The starting design is an 88-residue minibinder that lays two helices against a DUF2487 domain-containing protein from Bacillales. All structures here are computer models, and the effects on binding are predicted from them rather than measured.

Target sequence: MNWNVKDIEVFEAEKAYIDTAVIPLIPVDFGDDIRNSGAQSEFINLLTMHLEKQFKGRMMMTPAFTYRMNGGKEDDVSRLSLWAGELSESGVKHIFYLTADSGWKQVEERMDDRLIWVPSIPLENLDDQYKHSIMEDQVKQLLNVIVQKWQKNS

Starting design: SLEYLLNLRKKFKNTDKDLSELKKQLDEDGEMTEEDRNESSIVRKAAEALLKMIDSLLENEKFTPAQVKEIKDKKEYLKGRIEEVLGQ

The binder's first helix makes largely polar contacts, including a salt bridge from Lys11 to target Glu124 and a hydrogen bond from Asp18 to target Ser102. Its second helix sets Ile42 and Val43 against target Trp117, Val118 and Pro119, while binder Ala49, Leu50 and Met53 gather around Pro122 in a target loop.

## Variant 1, position 57

Swapping leucine 57 to phenylalanine in the binder's second helix has a negative predicted effect. Leu57 rests against target Asn125. A rigid ring may fit poorly beside that loop, although the modelled complex is too uncertain to show this.

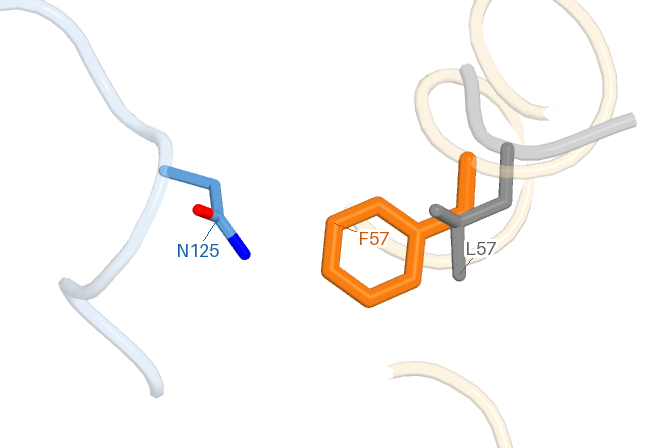
Leucine 57 to phenylalanine near target Asn125, with the old side chain in gray, the new one in orange and the target in blue. Each close-up shows one of several predicted models, with close polar atoms joined by dashes; the discussion ignores those that don't recur across predictions.

## Variant 2, position 34

For glutamate 34 to leucine, in the second helix, the predicted effect is negative. Glu34 touches target Gln148 and hydrogen-bonds to it. The variant has no reliable placement, but a leucine side chain cannot make that bond, which may explain the loss.

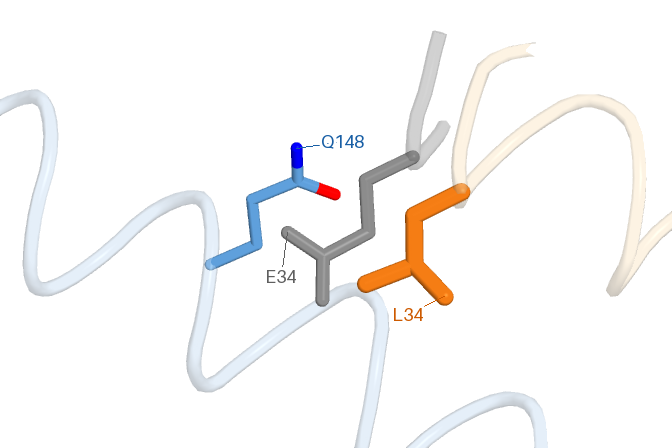
Glutamate 34 to leucine beside target Gln148.

## Variant 3, position 17

Changing lysine 17 to arginine in the first helix gives a negative predicted effect. Lys17 only grazes target Ser102, and arginine keeps its charge. With the new contacts unresolved, the cause is unclear.

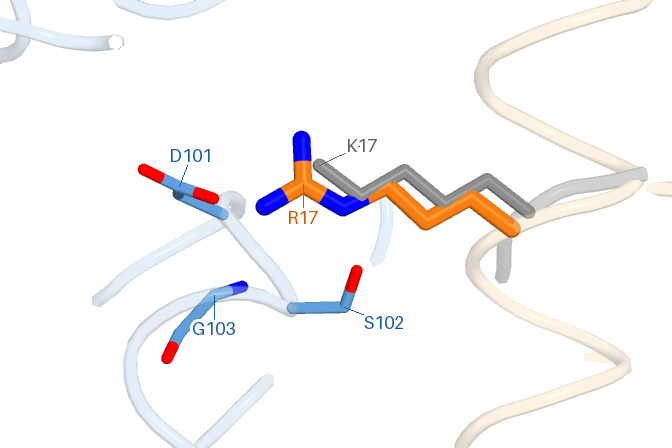
Lysine 17 to arginine with target Asp101, Ser102 and Gly103.

## Variant 4, position 52

The predicted effect of lysine 52 to phenylalanine, in the second helix, is negative. Lys52 lies against target Leu126 and Tyr130. Such neighbours might seem to suit an aromatic ring, but no dependable arrangement emerges, perhaps because the ring is too broad.

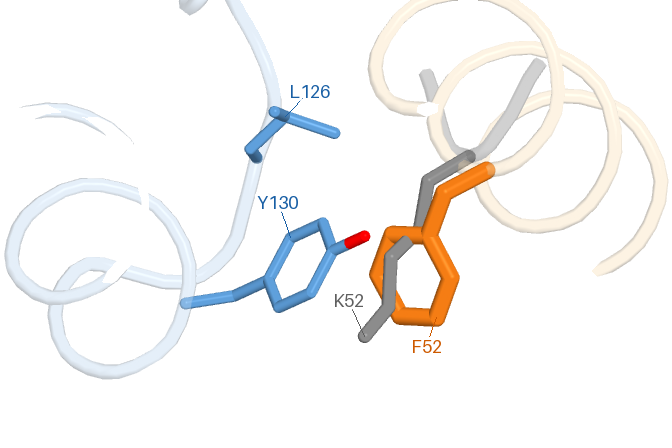
Lysine 52 to phenylalanine beside target Leu126 and Tyr130.

## Variant 5, position 52

Swapping lysine 52 to valine has a large positive predicted effect. Valine meets the same target residues, Leu126 and Tyr130, so the contacts alone do not explain the gain. A compact, uncharged side chain may sit more easily there in this particular design. The variant becomes the best design so far.

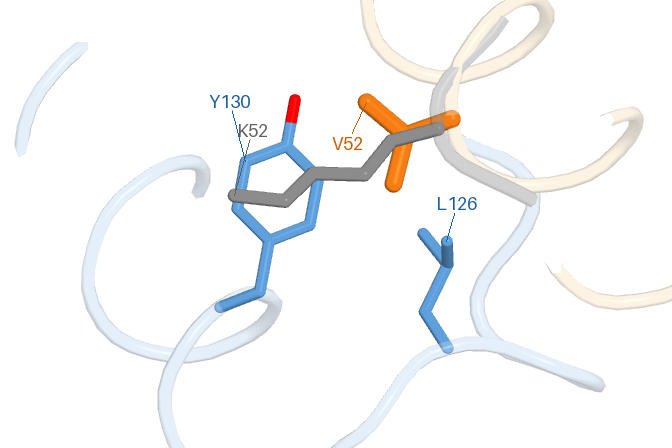
Lysine 52 to valine beside target Leu126 and Tyr130.

## Variant 6, position 18

With aspartate 18 to isoleucine, in the first helix, the predicted effect is strongly negative against the Val52 design. Asp18 hydrogen-bonds to target Ser102 and lies against Trp117 and Pro119. Isoleucine's placement is uncertain, but added hydrophobicity apparently cannot replace the polar bond.

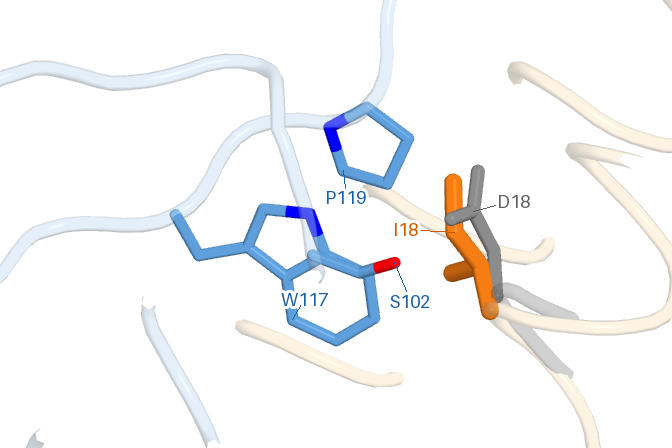
Aspartate 18 to isoleucine, overlaid on the earlier design's pose, with target Ser102, Trp117 and Pro119.

## Variant 7, position 3

Changing glutamate 3 to tryptophan, early in the first helix, has a large negative predicted effect. In the best design so far, Glu3 forms a salt bridge with target Arg35. The variant cannot be positioned reliably, and losing that charge pair is a plausible cause.

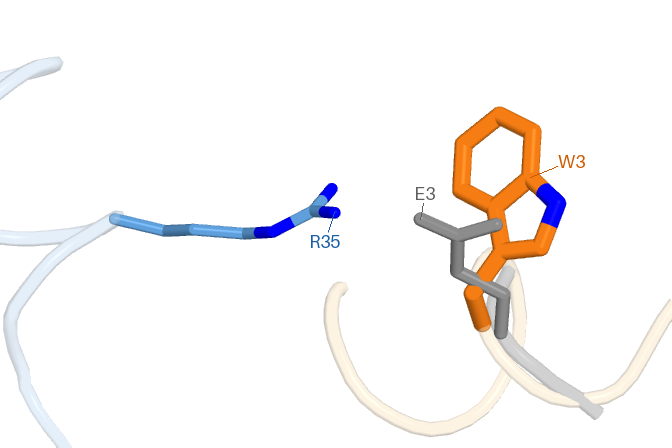
Glutamate 3 to tryptophan, overlaid on the earlier design's pose, with target Arg35.

## Variant 8, positions 11 and 27

Two first-helix swaps, lysine 11 to histidine and aspartate 27 to glutamate, together have a strongly negative predicted effect. His11 still touches target Pro122, but the salt bridge to Glu124 becomes a hydrogen bond. Position 27 has no consistent target contact in either form.

Elsewhere, binder Met53 gains contact with target Leu126, while binder Glu3, Lys10 and Ala49 lose their respective links to target Arg35, Asp32 and Pro122. Histidine's mostly neutral ring may contribute, but neither swap is tested alone.

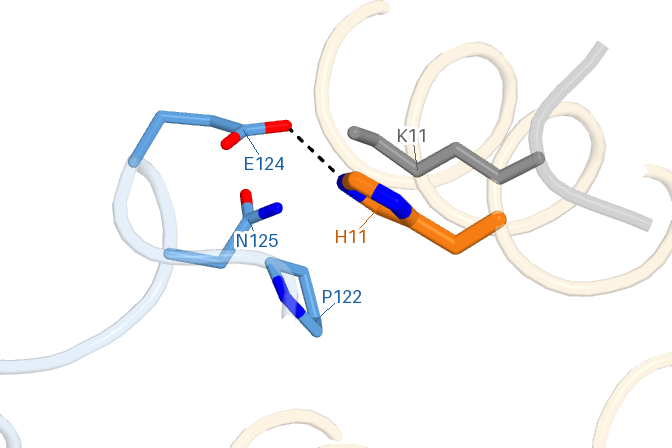
Lysine 11 to histidine with target Pro122, Glu124 and Asn125.

## Variant 9, position 11

For lysine 11 to methionine, the predicted effect is large and negative. Methionine resembles the hydrocarbon stem that lysine lays on target Pro122, but it lacks the charge that pairs with Glu124. Although the new geometry is unresolved, the result suggests that this charge matters.

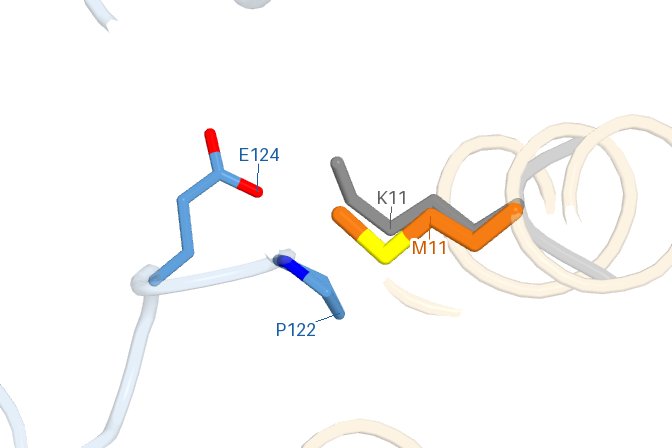
Lysine 11 to methionine beside target Pro122 and Glu124.

## Variant 10, positions 3 and 21

Combining glutamate 3 to aspartate with glutamate 21 to arginine, both in the first helix, gives a strongly negative predicted effect. Glu3 pairs with target Arg35, and Glu21 sits against target Ser102, Lys105 and Trp117. Aspartate may fall short of Arg35, and arginine may repel Lys105. Without a trustworthy structure or separate variants, the loss cannot be assigned to either.

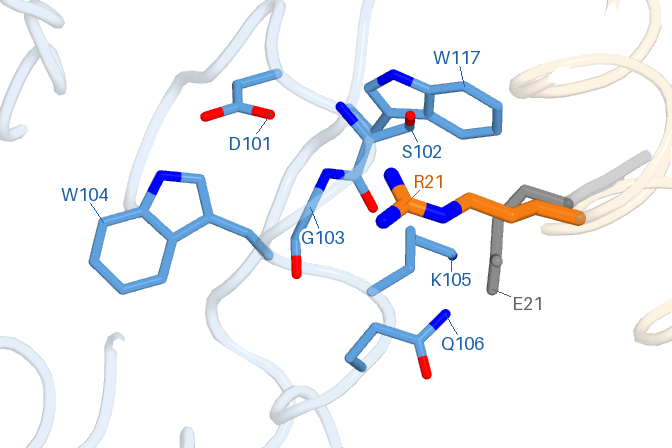
Glutamate 21 to arginine, overlaid on the earlier design's pose, among target residues including Ser102, Lys105 and Trp117.

## Variant 11, position 42

The predicted effect of isoleucine 42 to phenylalanine, in the second helix, is positive. Ile42 contacts target Val118 and Gln141 and makes a backbone hydrogen bond to Gln138. Phe42 lacks that bond but keeps both packing partners and adds Pro119, Leu142 and Val145. The ring probably fills the hydrophobic space between the target's strand and helix more completely.

Binder Glu35 also gains a salt bridge to target Lys105 and is no longer close to the like-charged Asp113. Binder Asn38 and Lys45 pick up target Gln141 and Gln138, respectively, while binder Asp18 loses target Pro119 and binder Glu34 loses its bond to target Gln148. Phe42 is carried forward.

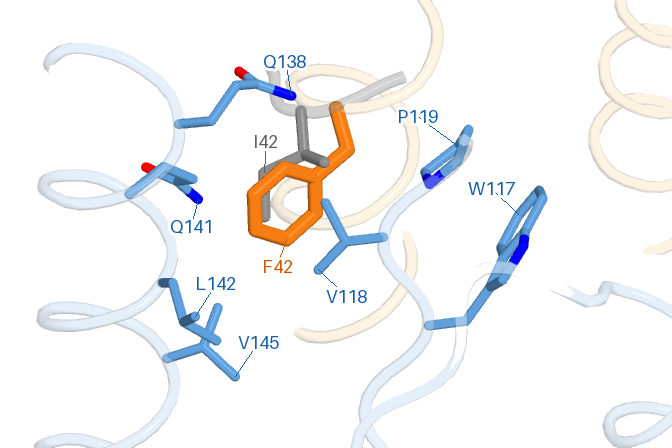
Isoleucine 42 to phenylalanine among target residues including Val118, Pro119, Gln141, Leu142 and Val145.

## Variant 12, position 11

Swapping lysine 11 to arginine brings a positive predicted effect. Arg11 preserves the contact with target Pro122 and the salt bridge to Glu124, and it trades packing against Glu124 for a hydrogen bond to Ser120. Together with the histidine and methionine variants, this suggests that the site favors a positive charge and can use arginine's extra hydrogen-bond donors. Arg11 joins the best design so far.

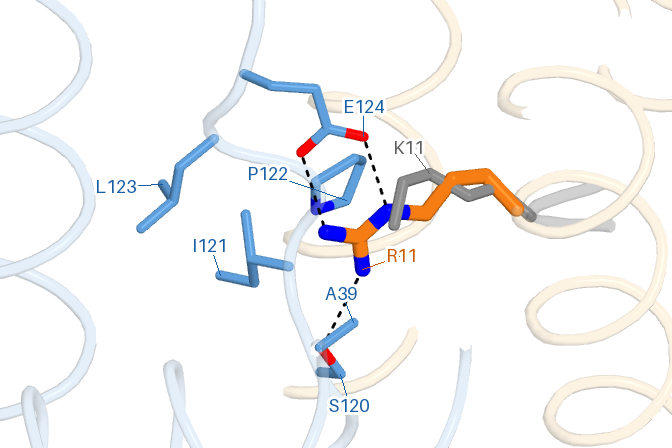
Lysine 11 to arginine among target residues including Ser120, Pro122 and Glu124.

## Variant 13, position 52

Changing valine 52 to lysine restores the starting residue, and the predicted effect is positive. Lys52 keeps target Tyr130 but loses Leu126 in this model. Farther away, binder Glu3 pairs with target Arg35, and binder Asn14 and Glu34 gain hydrogen bonds to target Gln40 and Gln148, respectively.

The local contacts do not explain why the preference reverses. With Phe42 and Arg11 present, the binder may sit somewhat differently. Lys52 is retained.

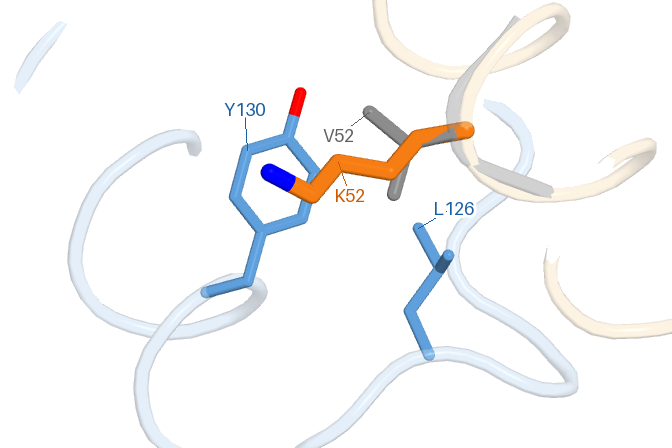
Valine 52 to lysine beside target Leu126 and Tyr130.

## Variant 14, position 49

For alanine 49 to threonine, in the second helix, the predicted effect is roughly neutral. Threonine keeps target Pro122 and also reaches Ile121, while binder Leu57 loses target Asn125. These changes may cancel out, and Ala49 stays.

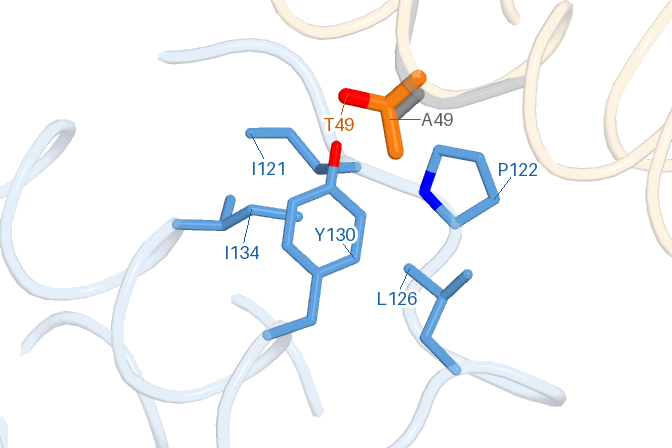
Alanine 49 to threonine near target residues including Ile121 and Pro122.

## Variant 15, position 35

Swapping glutamate 35 to glutamine in the second helix has essentially no predicted effect. Glu35 pairs with target Lys105 but lies near the like-charged Glu108. Glutamine hydrogen-bonds to Glu108 and gives up the salt bridge, apparently an even trade. The best design so far is unchanged.

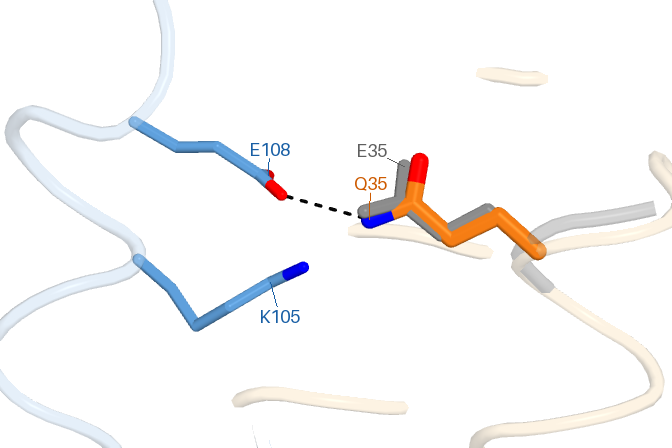
Glutamate 35 to glutamine with target Lys105 and Glu108.

## Variant 16, position 3

With glutamate 3 to glutamine, the predicted effect is negative. The salt bridge to target Arg35 dwindles to a glancing contact. Because the two side chains are similar in size, the lost charge is the likely cause, and Glu3 stays.

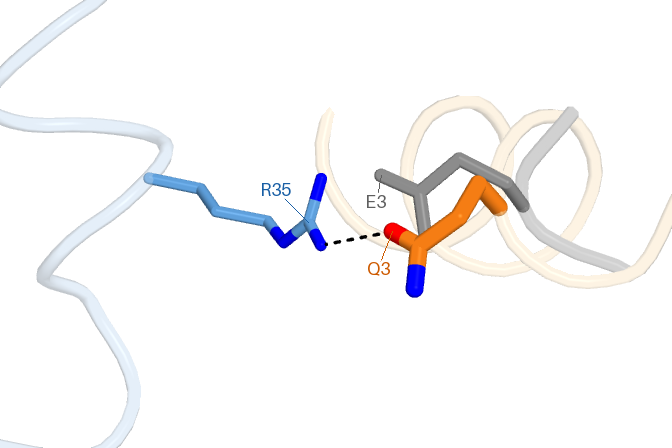
Glutamate 3 to glutamine beside target Arg35.

## Variant 17, positions 10 and 35

Pairing lysine 10 to alanine, in the first helix, with glutamate 35 to glutamine has a positive predicted effect. Lys10 hydrogen-bonds to the backbone of target Asp32, whereas Ala10 rests against target Arg35 and makes a backbone hydrogen bond to Asn36. Binder Gln35 again exchanges target Lys105 for a bond to Glu108. Binder Lys17 gains a salt bridge to target Asp101, and binder Asn14 loses its bond to target Asn36.

Since Gln35 alone is neutral in the same design, the gain points to Ala10, by itself or in concert with Gln35. Removing a long, positive side chain near target Arg35 may ease the helix's approach. Both swaps are kept.

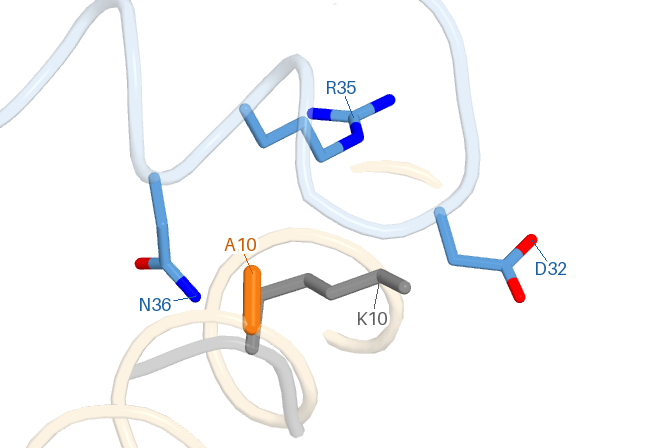
Lysine 10 to alanine with target Asp32, Arg35 and Asn36.

## The final design and what the predictions favor

Variant 17 is the best overall, with a large positive predicted effect relative to the start. It differs from the starting design at Ala10, Arg11, Gln35 and Phe42, and its interface is modelled with confidence.

Final design: SLEYLLNLRARFKNTDKDLSELKKQLDEDGEMTEQDRNESSFVRKAAEALLKMIDSLLENEKFTPAQVKEIKDKKEYLKGRIEEVLGQ

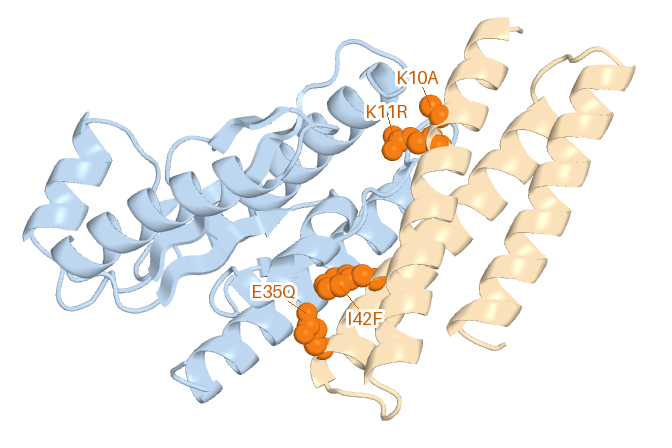
The whole final complex, with the target in pale blue, the binder in pale orange and side chains that differ from the start as orange spheres.

The predictions favor a hydrophobic centre bordered by matched polar groups. At the centre, binder position 42 suits an aromatic ring that reaches target Val118, Pro119, Leu142 and Val145. Around it, they favor arginine at 11 for target Glu124 and Ser120, glutamate at 3 for target Arg35, and the hydrogen-bond acceptors Asp18 and Glu34 for target Ser102 and Gln148. Alanine is favored at binder position 10, at least alongside Gln35.

The predictions disfavor removing the charge at binder positions 3 or 11, making 18 or 34 hydrophobic, placing phenylalanine at 52 or 57, and placing arginine at 17. The choice between valine and lysine at 52 depends on the rest of the binder, so a preference seen in one design needs rechecking after other swaps.